# Nanobody mutations at the surface of a heavy-metal-associated domain

The target was a heavy-metal-associated domain-containing protein from *Pseudonocardia*.

Target sequence, possibly one domain of the protein: MRTMESRPAFGIVRTELAVVGMNCTSCARHVETALVTLGDVTADVDIVSATAAVTHPATLPVADLVAAIEDAGYVVVGEGAGALGAALPEAG

Starting nanobody, numbered sequentially along the chain: EVKLVESGGGLVQPGGSLRLSCAASGSTFSIYVMGWYRQTPGKQRDLVADIDDDGDTFYGDSVKGRFTISRDNTKNTVYLQMNSLKPEDTAVYYCYGVTTEKTAYWGQGTQVTVSS

The two are predicted to dock like this:
């Protein structure tokens, strides 16, 4: 059942990031490891679509996700554009 | 569960070398990635290197060509050979491991100081 509000239900949010530079078969592992080591983070990294779908606590800022990916040598070129945190569509 | 014990830190002159070790307690088959991050007070962590269970290595840009990571699966141990050390390499080095269930474990850190 969708709520009237866009707030996360339990403080867990999903952020979708567009990531460039993943030009190898091991690149998904590099990005995933960088994210998982932040703690309480899971990630689904798709080289074909050049995206990282990250499930994380609302208390962990998106800026920290971006910094982890960029520390690993990749570039985040978009965030949040196609994904809302844990919120479901309002009109649903 | 996984426990990580680091060793090998210390004080070294610029241009010198140091070898870090990190031993994991538990099954090697449950530990997919082992490696190091480093952190200087007040700064974001900096990826140093990691290696997966197939031997795929990954290095931070600032250490490529100077550091070499390796893994001995019979001892559940990862090694970091640090050559051509610079003052900028001064940091606490934290060993980490990621299990096949995608859980990260951290060591307590070992200080590396590169100073004249």
């Amino acid at each position: 059942m969708r709520t009237m509000e866009s707030r996360p239900a339990f403080g867990i949010v999903r952020t979708e990031l567009a990531v460039v530079g993943m030009n190898c078969t091991s690149c998904a592992r590099h990005v995933e490891t960088a994210l998982v080591t932040l703690g309480d983070v899971t990630a689904d990294v798709d080289i074909v679509s050049a995206t990282a779908a990250v499930t994380h606590p609302a208390t962990l800022p998106v800026a920290d996700l971006v910094a982890a990916i960029e520390d690993a040598g990749y570039v985040v070129v978009g965030e949040g554009a196609g994904a809302l945190g844990a919120a479901l569509p309002e009109a649903g | 569960e996984v426990k990580l014990v680091e060793s090998g830190g210390g004080l070294v002159q610029p241009g010198g070398s140091l070898r870090l070790s990190c031993a994991a307690s538990g099954s090697t088959f449950s530990i997919y990635v082992m490696g190091w991050y480093r952190q200087t007070p007040g700064k974001q962590r900096d990826l140093v290197a990691d290696i997966d269970d197939d031997g795929d290595t990954f290095y931070g840009d600032s250490v490529k060509g100077r550091f070499t990571i390796s893994r001995d699966n019979t001892k559940n141990t990862v090694y970091l050979q640090m050559n051509s050390l610079k003052p900028e390499d001064t940091a606490v080095y934290y060993c980490y491991g990621v299990t096949t269930e995608k859980t990260a474990y951290w060591g307590q850190g070992t200080q590396v100081t590169v100073s004249s």

All structures here were computed rather than measured, so every effect on binding is a prediction.

## CDR2 and CDR3 along the target's helical face

Trial 1 made the mutations D56S+Y96L+K102Y in the starting design, and the modelled interaction became far weaker. In the parent, binder D56 in CDR2 formed a salt bridge with target R29 and hydrogen bonds with target S26 and H30. In CDR3, Y96 lay against target T33 and T37, while K102 paired with target E32. The variant gave up both salt-bridging charges and could not be placed reliably on the target, although no single mutation could be blamed.

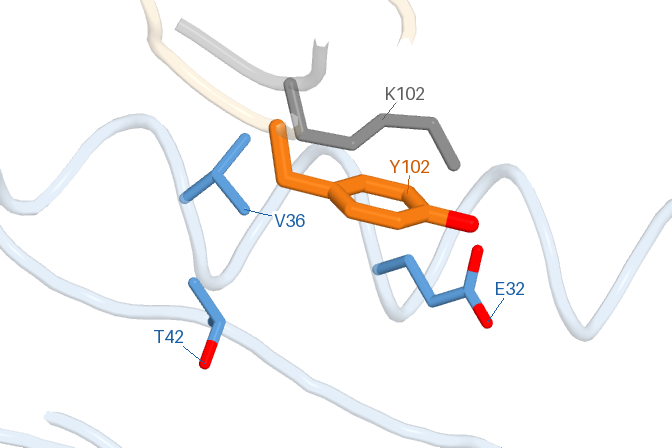
Binder K102Y near target E32, V36 and T42, with the old side chain in gray, the new one in orange and target residues in blue. Here and below, any dashes link polar atoms that lie close in one sampled model; some don't hold up in repeat predictions, and the text doesn't count them.

Trial 2 tested F58W alone, which was predicted to destabilize the complex severely. The parent's F58, in CDR2, rested against target H30, A72 and Y74. Tryptophan preserved the aromatic character but left no dependable binding geometry, suggesting that this patch had too little room for its larger ring system.

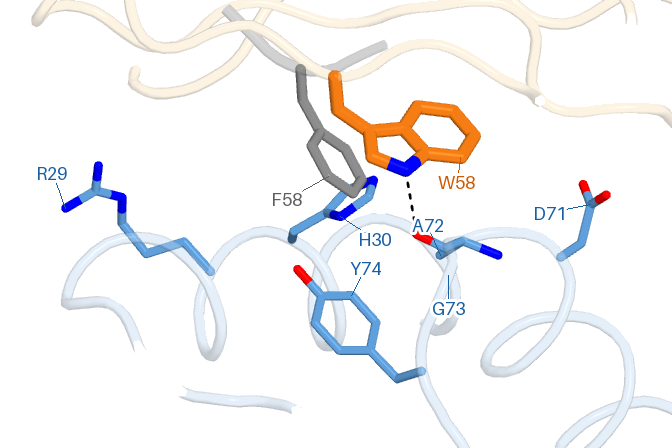
Binder F58W with target R29, H30, D71, A72, G73 and Y74.

With D52R+D56G+F58W, trial 3 came out far behind in the prediction. Binder D52, also in CDR2, and D56 had both formed salt bridges with target R29. The variant removed both acids and introduced a potentially repulsive arginine, and its position on the target was uncertain. F58W had been damaging by itself, however, so the cost of the charge changes was unknown.

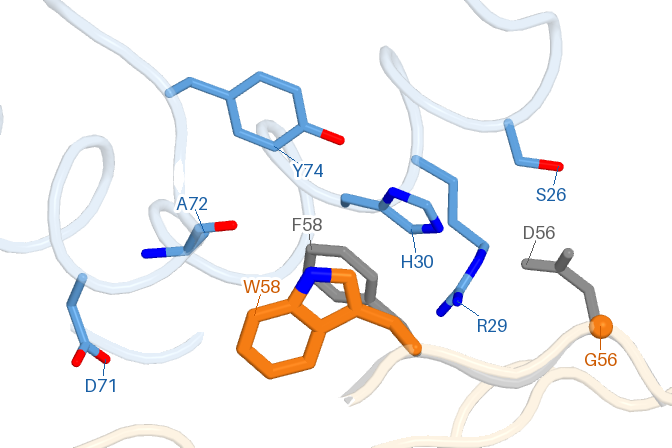
Binder F58W and D56G, overlaid on the parent's pose, with target S26, R29, H30, D71, A72 and Y74.

The variant in trial 4, D50E+F58N+K102Y, was much less likely to bind, by the model. Binder D50 in CDR2 was another salt-bridge partner of target R29, and glutamate kept its charge on a longer side chain. Asparagine replaced the ring against target H30, A72 and Y74 with a small polar group, while tyrosine removed the charge facing target E32. No trustworthy complex emerged to tell these effects apart.

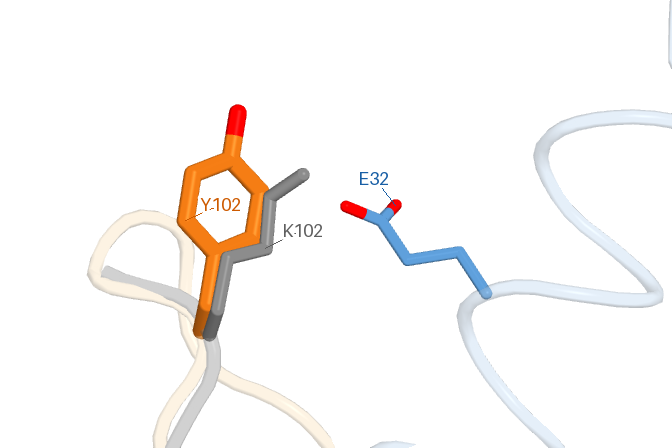
Binder K102Y, overlaid on the parent's pose, beside target E32.

In trial 5, D52F+F58T+A104K was expected to hurt considerably. Binder A104 in CDR3 had sat against target V36 and T37, where a long, charged lysine may have fitted poorly. The other mutations exchanged an acid beside target R29 for a bulky ring and shortened the side chain facing target H30 and A72. The model settled on no clear arrangement.

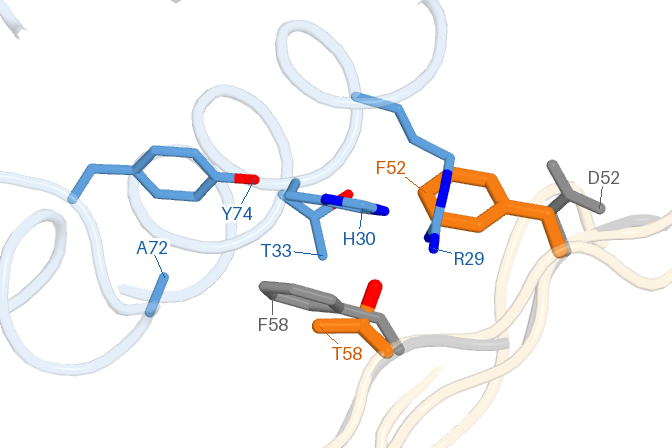
Binder F58T and D52F, overlaid on the parent's pose, with target R29, H30, T33, A72 and Y74.

Trial 6 combined D50R+F58L+A104D and fell far behind the parent in the prediction. Arginine put a positive charge where binder D50 had paired with target R29, and aspartate brought a negative one toward the nonpolar side chain of target V36. Either could have been costly. With no reliable placement of the binder, the part played by leucine at position 58 remained open.

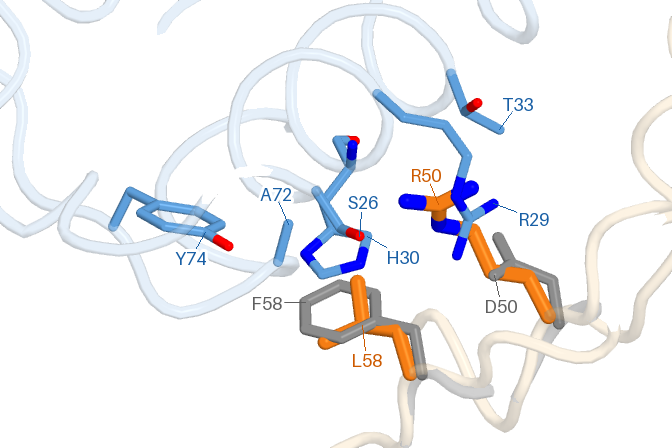
Binder F58L and D50R, overlaid on the parent's pose, with target S26, R29, H30, T33, A72 and Y74.

## Around target R29, H30 and T37

Trial 7 introduced Y32I+D52G+F58L, and the modelled interaction grew stronger. Binder Y32 in CDR1 had leaned on target R29, whereas I32 made no lasting contact. G52 lost the salt bridge and only grazed R29. L58 kept the contacts with target H30 and A72 but not Y74, and binder D56 now also pressed against target S26. The mutated residues' mostly reduced contacts did not explain the gain, though smaller side chains may have let CDR2 settle more comfortably. All three mutations were carried forward in the new parent.

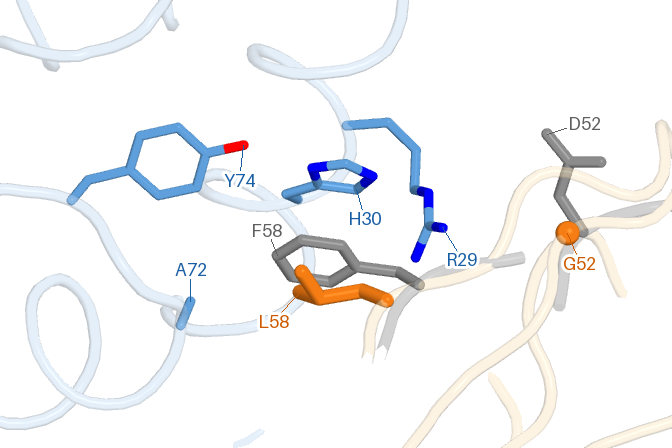
Binder F58L and D52G with target R29, H30, A72 and Y74.

Trial 8 added Y96F, which was predicted to stabilize the complex. Phenylalanine lay against target T33 and T37 just as tyrosine had, and the binder's framework residue Y37 gained a hydrogen bond to target T37. Removing the hydroxyl may have spared a polar group an awkward burial and allowed its neighbours to sit better. The parent from here on included F96.

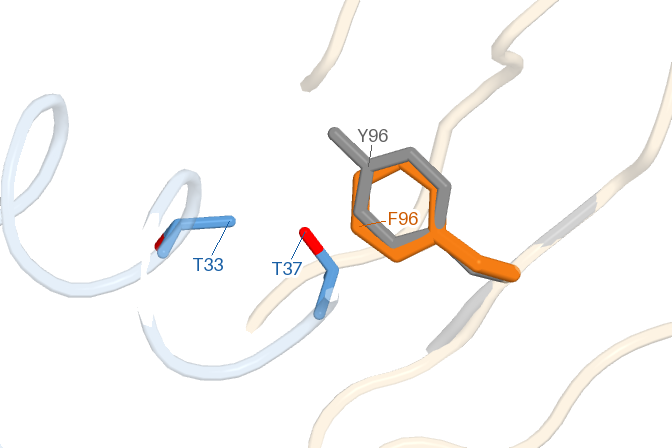
Binder Y96F against target T33 and T37.

The prediction for trial 9, D56G+L58F+F96Y, was a much weaker interaction. Two mutations restored starting residues, including the hydroxyl whose removal had just helped. The third stripped away the binder side chain that engaged target S26, R29 and H30. The resulting geometry was uncertain, and the loss could not be apportioned among the three.

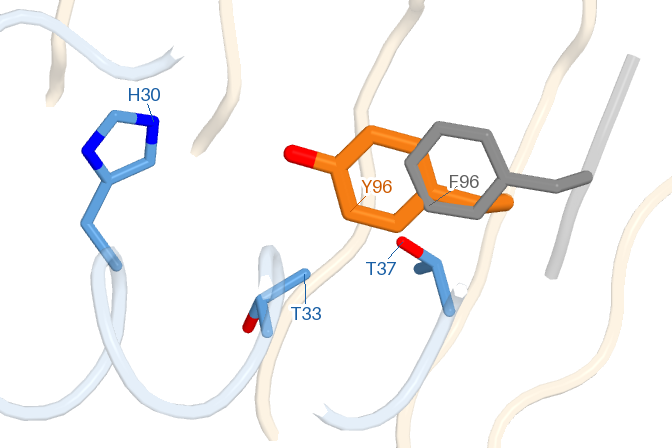
Binder F96Y with target H30, T33 and T37.

In trial 10, D50K+G52Q+L58E left the binder far less likely to bind, by the model. Lysine reversed a charge facing target R29, and glutamine added bulk where glycine had only brushed that arginine. Glutamate replaced the hydrophobic contact with target H30 and A72. No convincing complex was found, as with the earlier variant carrying a positive charge at binder position 50.

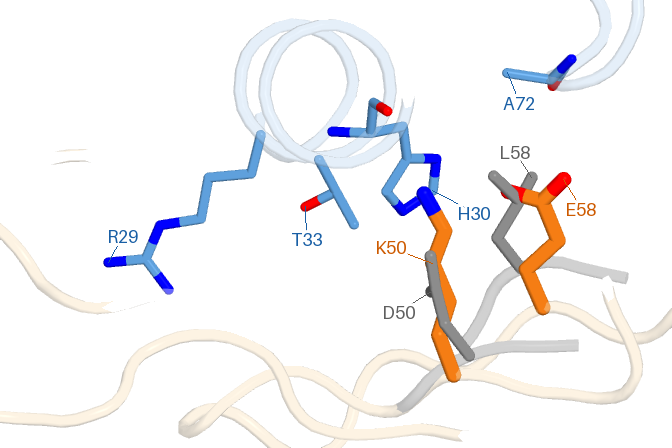
Binder L58E and D50K with target R29, H30, T33 and A72.

Trial 11, V33L+D56E+F96W, was predicted to be strongly destabilizing. Each mutation enlarged a contacting binder residue while keeping its general chemistry: V33 in CDR1 against target R29, D56 among target S26, R29 and H30, and F96 against target T33 and T37. The binder no longer had a well-defined position, perhaps because one or more of these sites was already full.

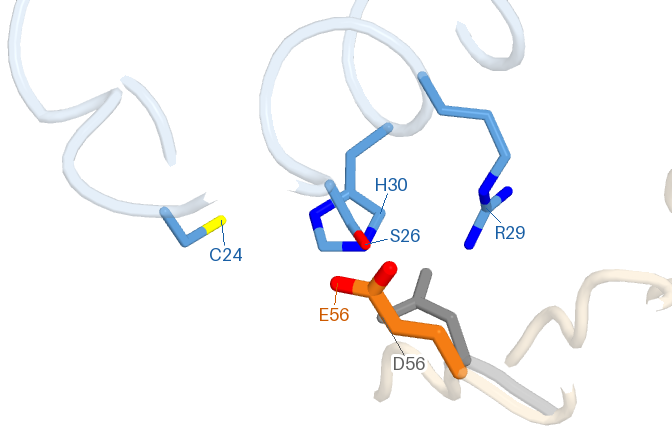
Binder D56E, overlaid on the parent's pose, with target C24, S26, R29 and H30.

Trial 12 isolated D50S, which came out behind in the prediction. Serine made no consistent contact with the target, so the salt bridge from this position to target R29 disappeared. Binder D53 and D54 formed salt bridges with R29 instead, but the hydrogen bond between binder Y37 and target T37 was lost. The neighbouring acids apparently could not make up for D50, which suggested that the location of the charge mattered.

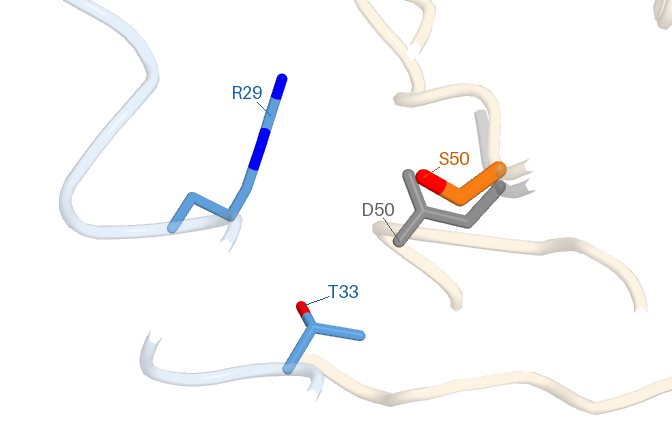
Binder D50S with target R29 and T33.

## The loops facing target S26 to T37

F29S+D56G+V98I, in trial 13, was expected to hurt substantially. Binder position 29 in CDR1 made no sustained target contact before or after. G56 offered only a backbone hydrogen bond to target R29 in place of the aspartate's network, although binder D54 gained a salt bridge to that arginine. In CDR3, V98 had touched target V36, and I98 also reached target T33 and T37. Losing D56 was a plausible cause, but a change in loop shape from either other mutation could not be excluded.

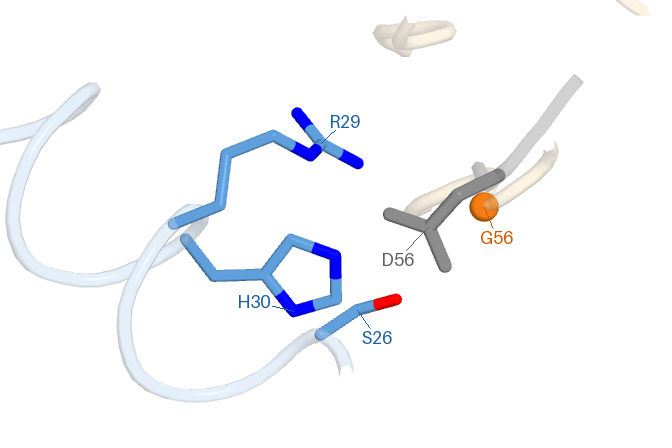
Binder D56G with target S26, R29 and H30.

Trial 14 made F96W alone, and the modelled interaction weakened sharply. The parent's ring had fitted against target T33 and T37, whereas the tryptophan variant could not be positioned with any certainty. Together with the advantage of phenylalanine over tyrosine, this pointed to a tight site that favored a compact, nonpolar ring.

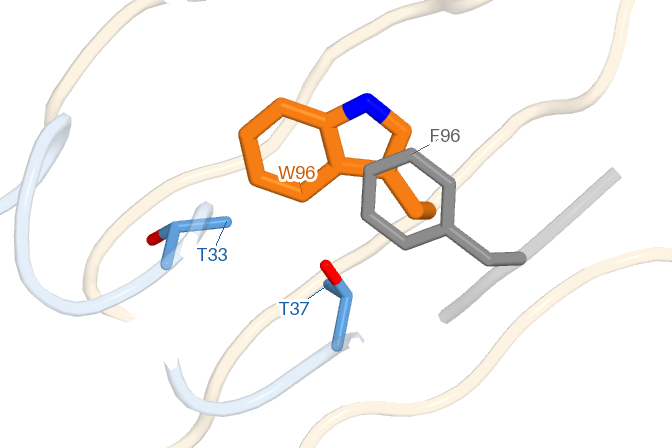
Binder F96W with target T33 and T37.

Trial 15 brought together D56Q+T57H+K102H and ended far behind in the prediction. Binder Q56 made only a backbone hydrogen bond to target R29. In CDR2, T57 had skimmed target H30, and H57 touched R29 and H30 just as lightly. Binder H102 formed a hydrogen bond with target E32 where lysine had made a salt bridge. Neutral polar contacts thus seemed a poor substitute for the charged pairs, though no mutation was tested separately.

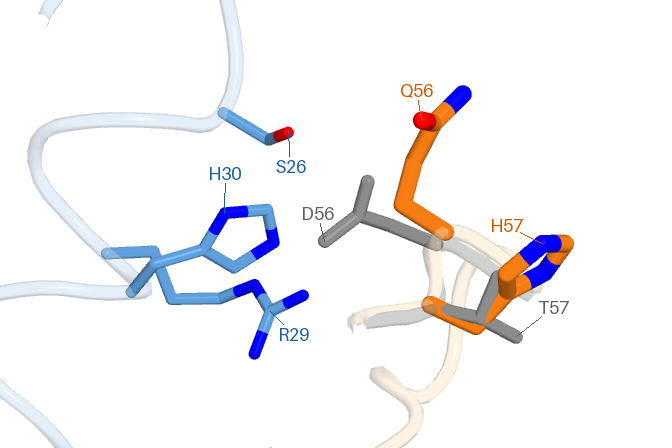
Binder D56Q and T57H with target S26, R29 and H30.

For trial 16, D56L+V98T+K102R, the model made binding much less likely. Leucine could not supply the polar bonds of binder D56 to target S26, R29 and H30, and threonine introduced a hydroxyl beside target V36. Arginine did preserve the positive charge facing target E32, but no reliable structure showed whether it could use it.

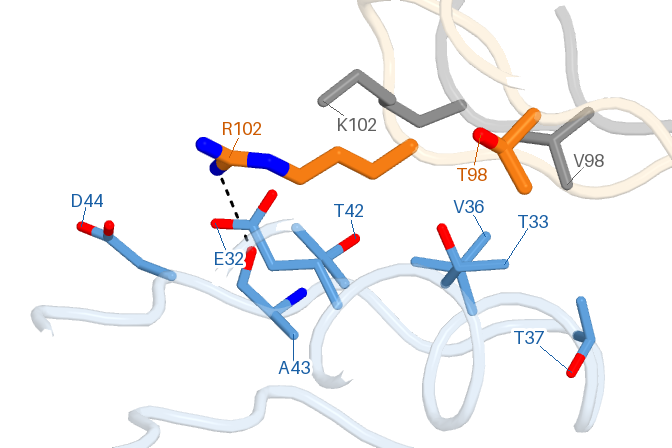
Binder K102R and V98T with target E32, T33, V36, T37, T42, A43 and D44.

The single mutation G52N in trial 17 was predicted to destabilize the complex greatly. Glycine had made only marginal contact with target R29, yet asparagine left the binding arrangement unresolved. CDR2 may have depended on the space or backbone freedom that glycine allowed. The similarly sized aspartate had been accommodated in the starting design, but it could offset such a cost with a salt bridge to R29.

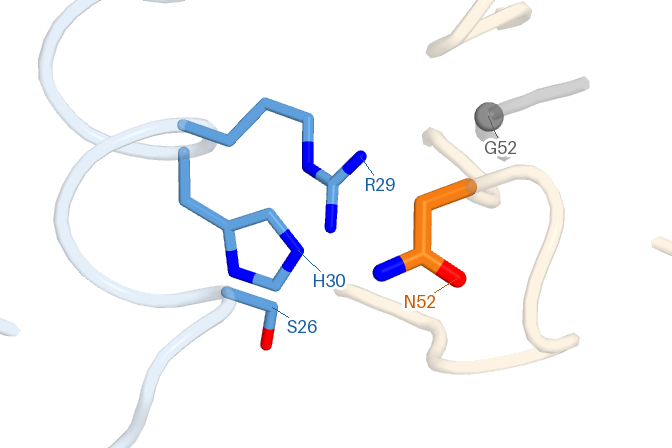
Binder G52N with target S26, R29 and H30.

V98S, tested by itself in trial 18, made the modelled interaction much weaker. Binder V98 had rested on target V36, and the smaller, polar serine lost steady contact with the target. This small hydrophobic pairing therefore appeared important, although valine may also have supported the shape of CDR3.

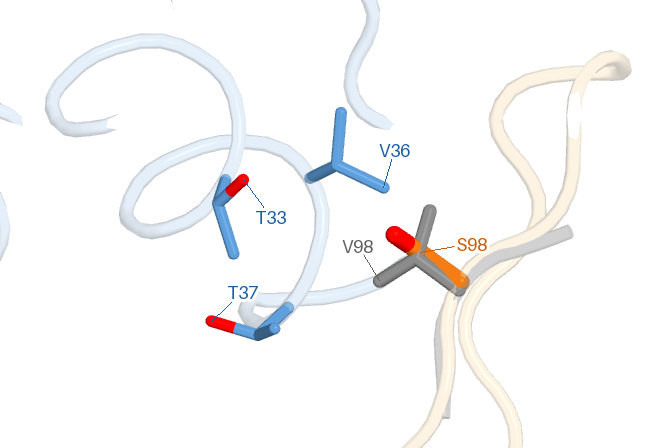
Binder V98S with target T33, V36 and T37.

In trial 19, T57I+L58V+K102M was expected to hurt badly. Binder I57 lost threonine's light touch on target H30, and the shorter V58 kept H30 but no longer reached target A72. M102 only brushed target E32 and V36, with no salt bridge. The hydrogen bond from binder Y37 to target T37 also vanished, so the decline may have reflected several losses together.

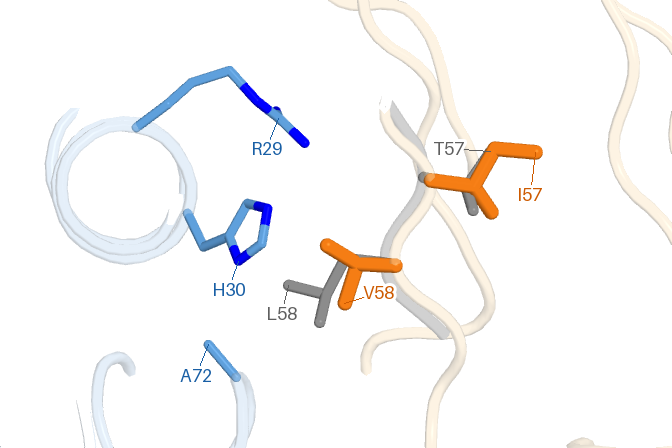
Binder L58V and T57I with target R29, H30 and A72.

## The interface as a whole

The best design was that of trial 8, Y32I+D52G+F58L+Y96F. It came out far ahead of the starting design in the prediction, with a confidently modelled interface.

Final sequence: EVKLVESGGGLVQPGGSLRLSCAASGSTFSIIVMGWYRQTPGKQRDLVADIGDDGDTLYGDSVKGRFTISRDNTKNTVYLQMNSLKPEDTAVYYCFGVTTEKTAYWGQGTQVTVSS

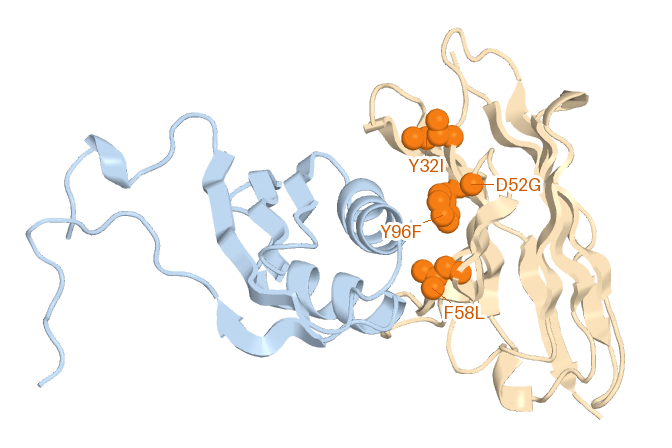
The final complex, with the target in pale blue, the binder in pale orange and the side chains that differ from the start as orange spheres.

The predictions favored a binder that met target R29 with aspartates at positions 50 and 56, the latter also hydrogen-bonding to target S26 and H30, and met target E32 with K102. Only D50 was tested alone, but every variant replacing D56 or K102 fell far behind.

Nonpolar contacts favored modest size: binder L58 against target H30 and A72, F96 against target T33 and T37, and V98 against target V36. Binder V33 and A104 also packed against the target, though they were changed only in combination. The unmutated framework contributed too, with binder Y37, R45 and W106 gathered around target T37 and the L47 backbone bonded to target D71.

The predictions argued against tryptophan at binder positions 58 and 96, serine at 50 or 98, and asparagine in place of G52. With less direct evidence, they also disfavored positive charges facing target R29 and charged residues at binder position 104.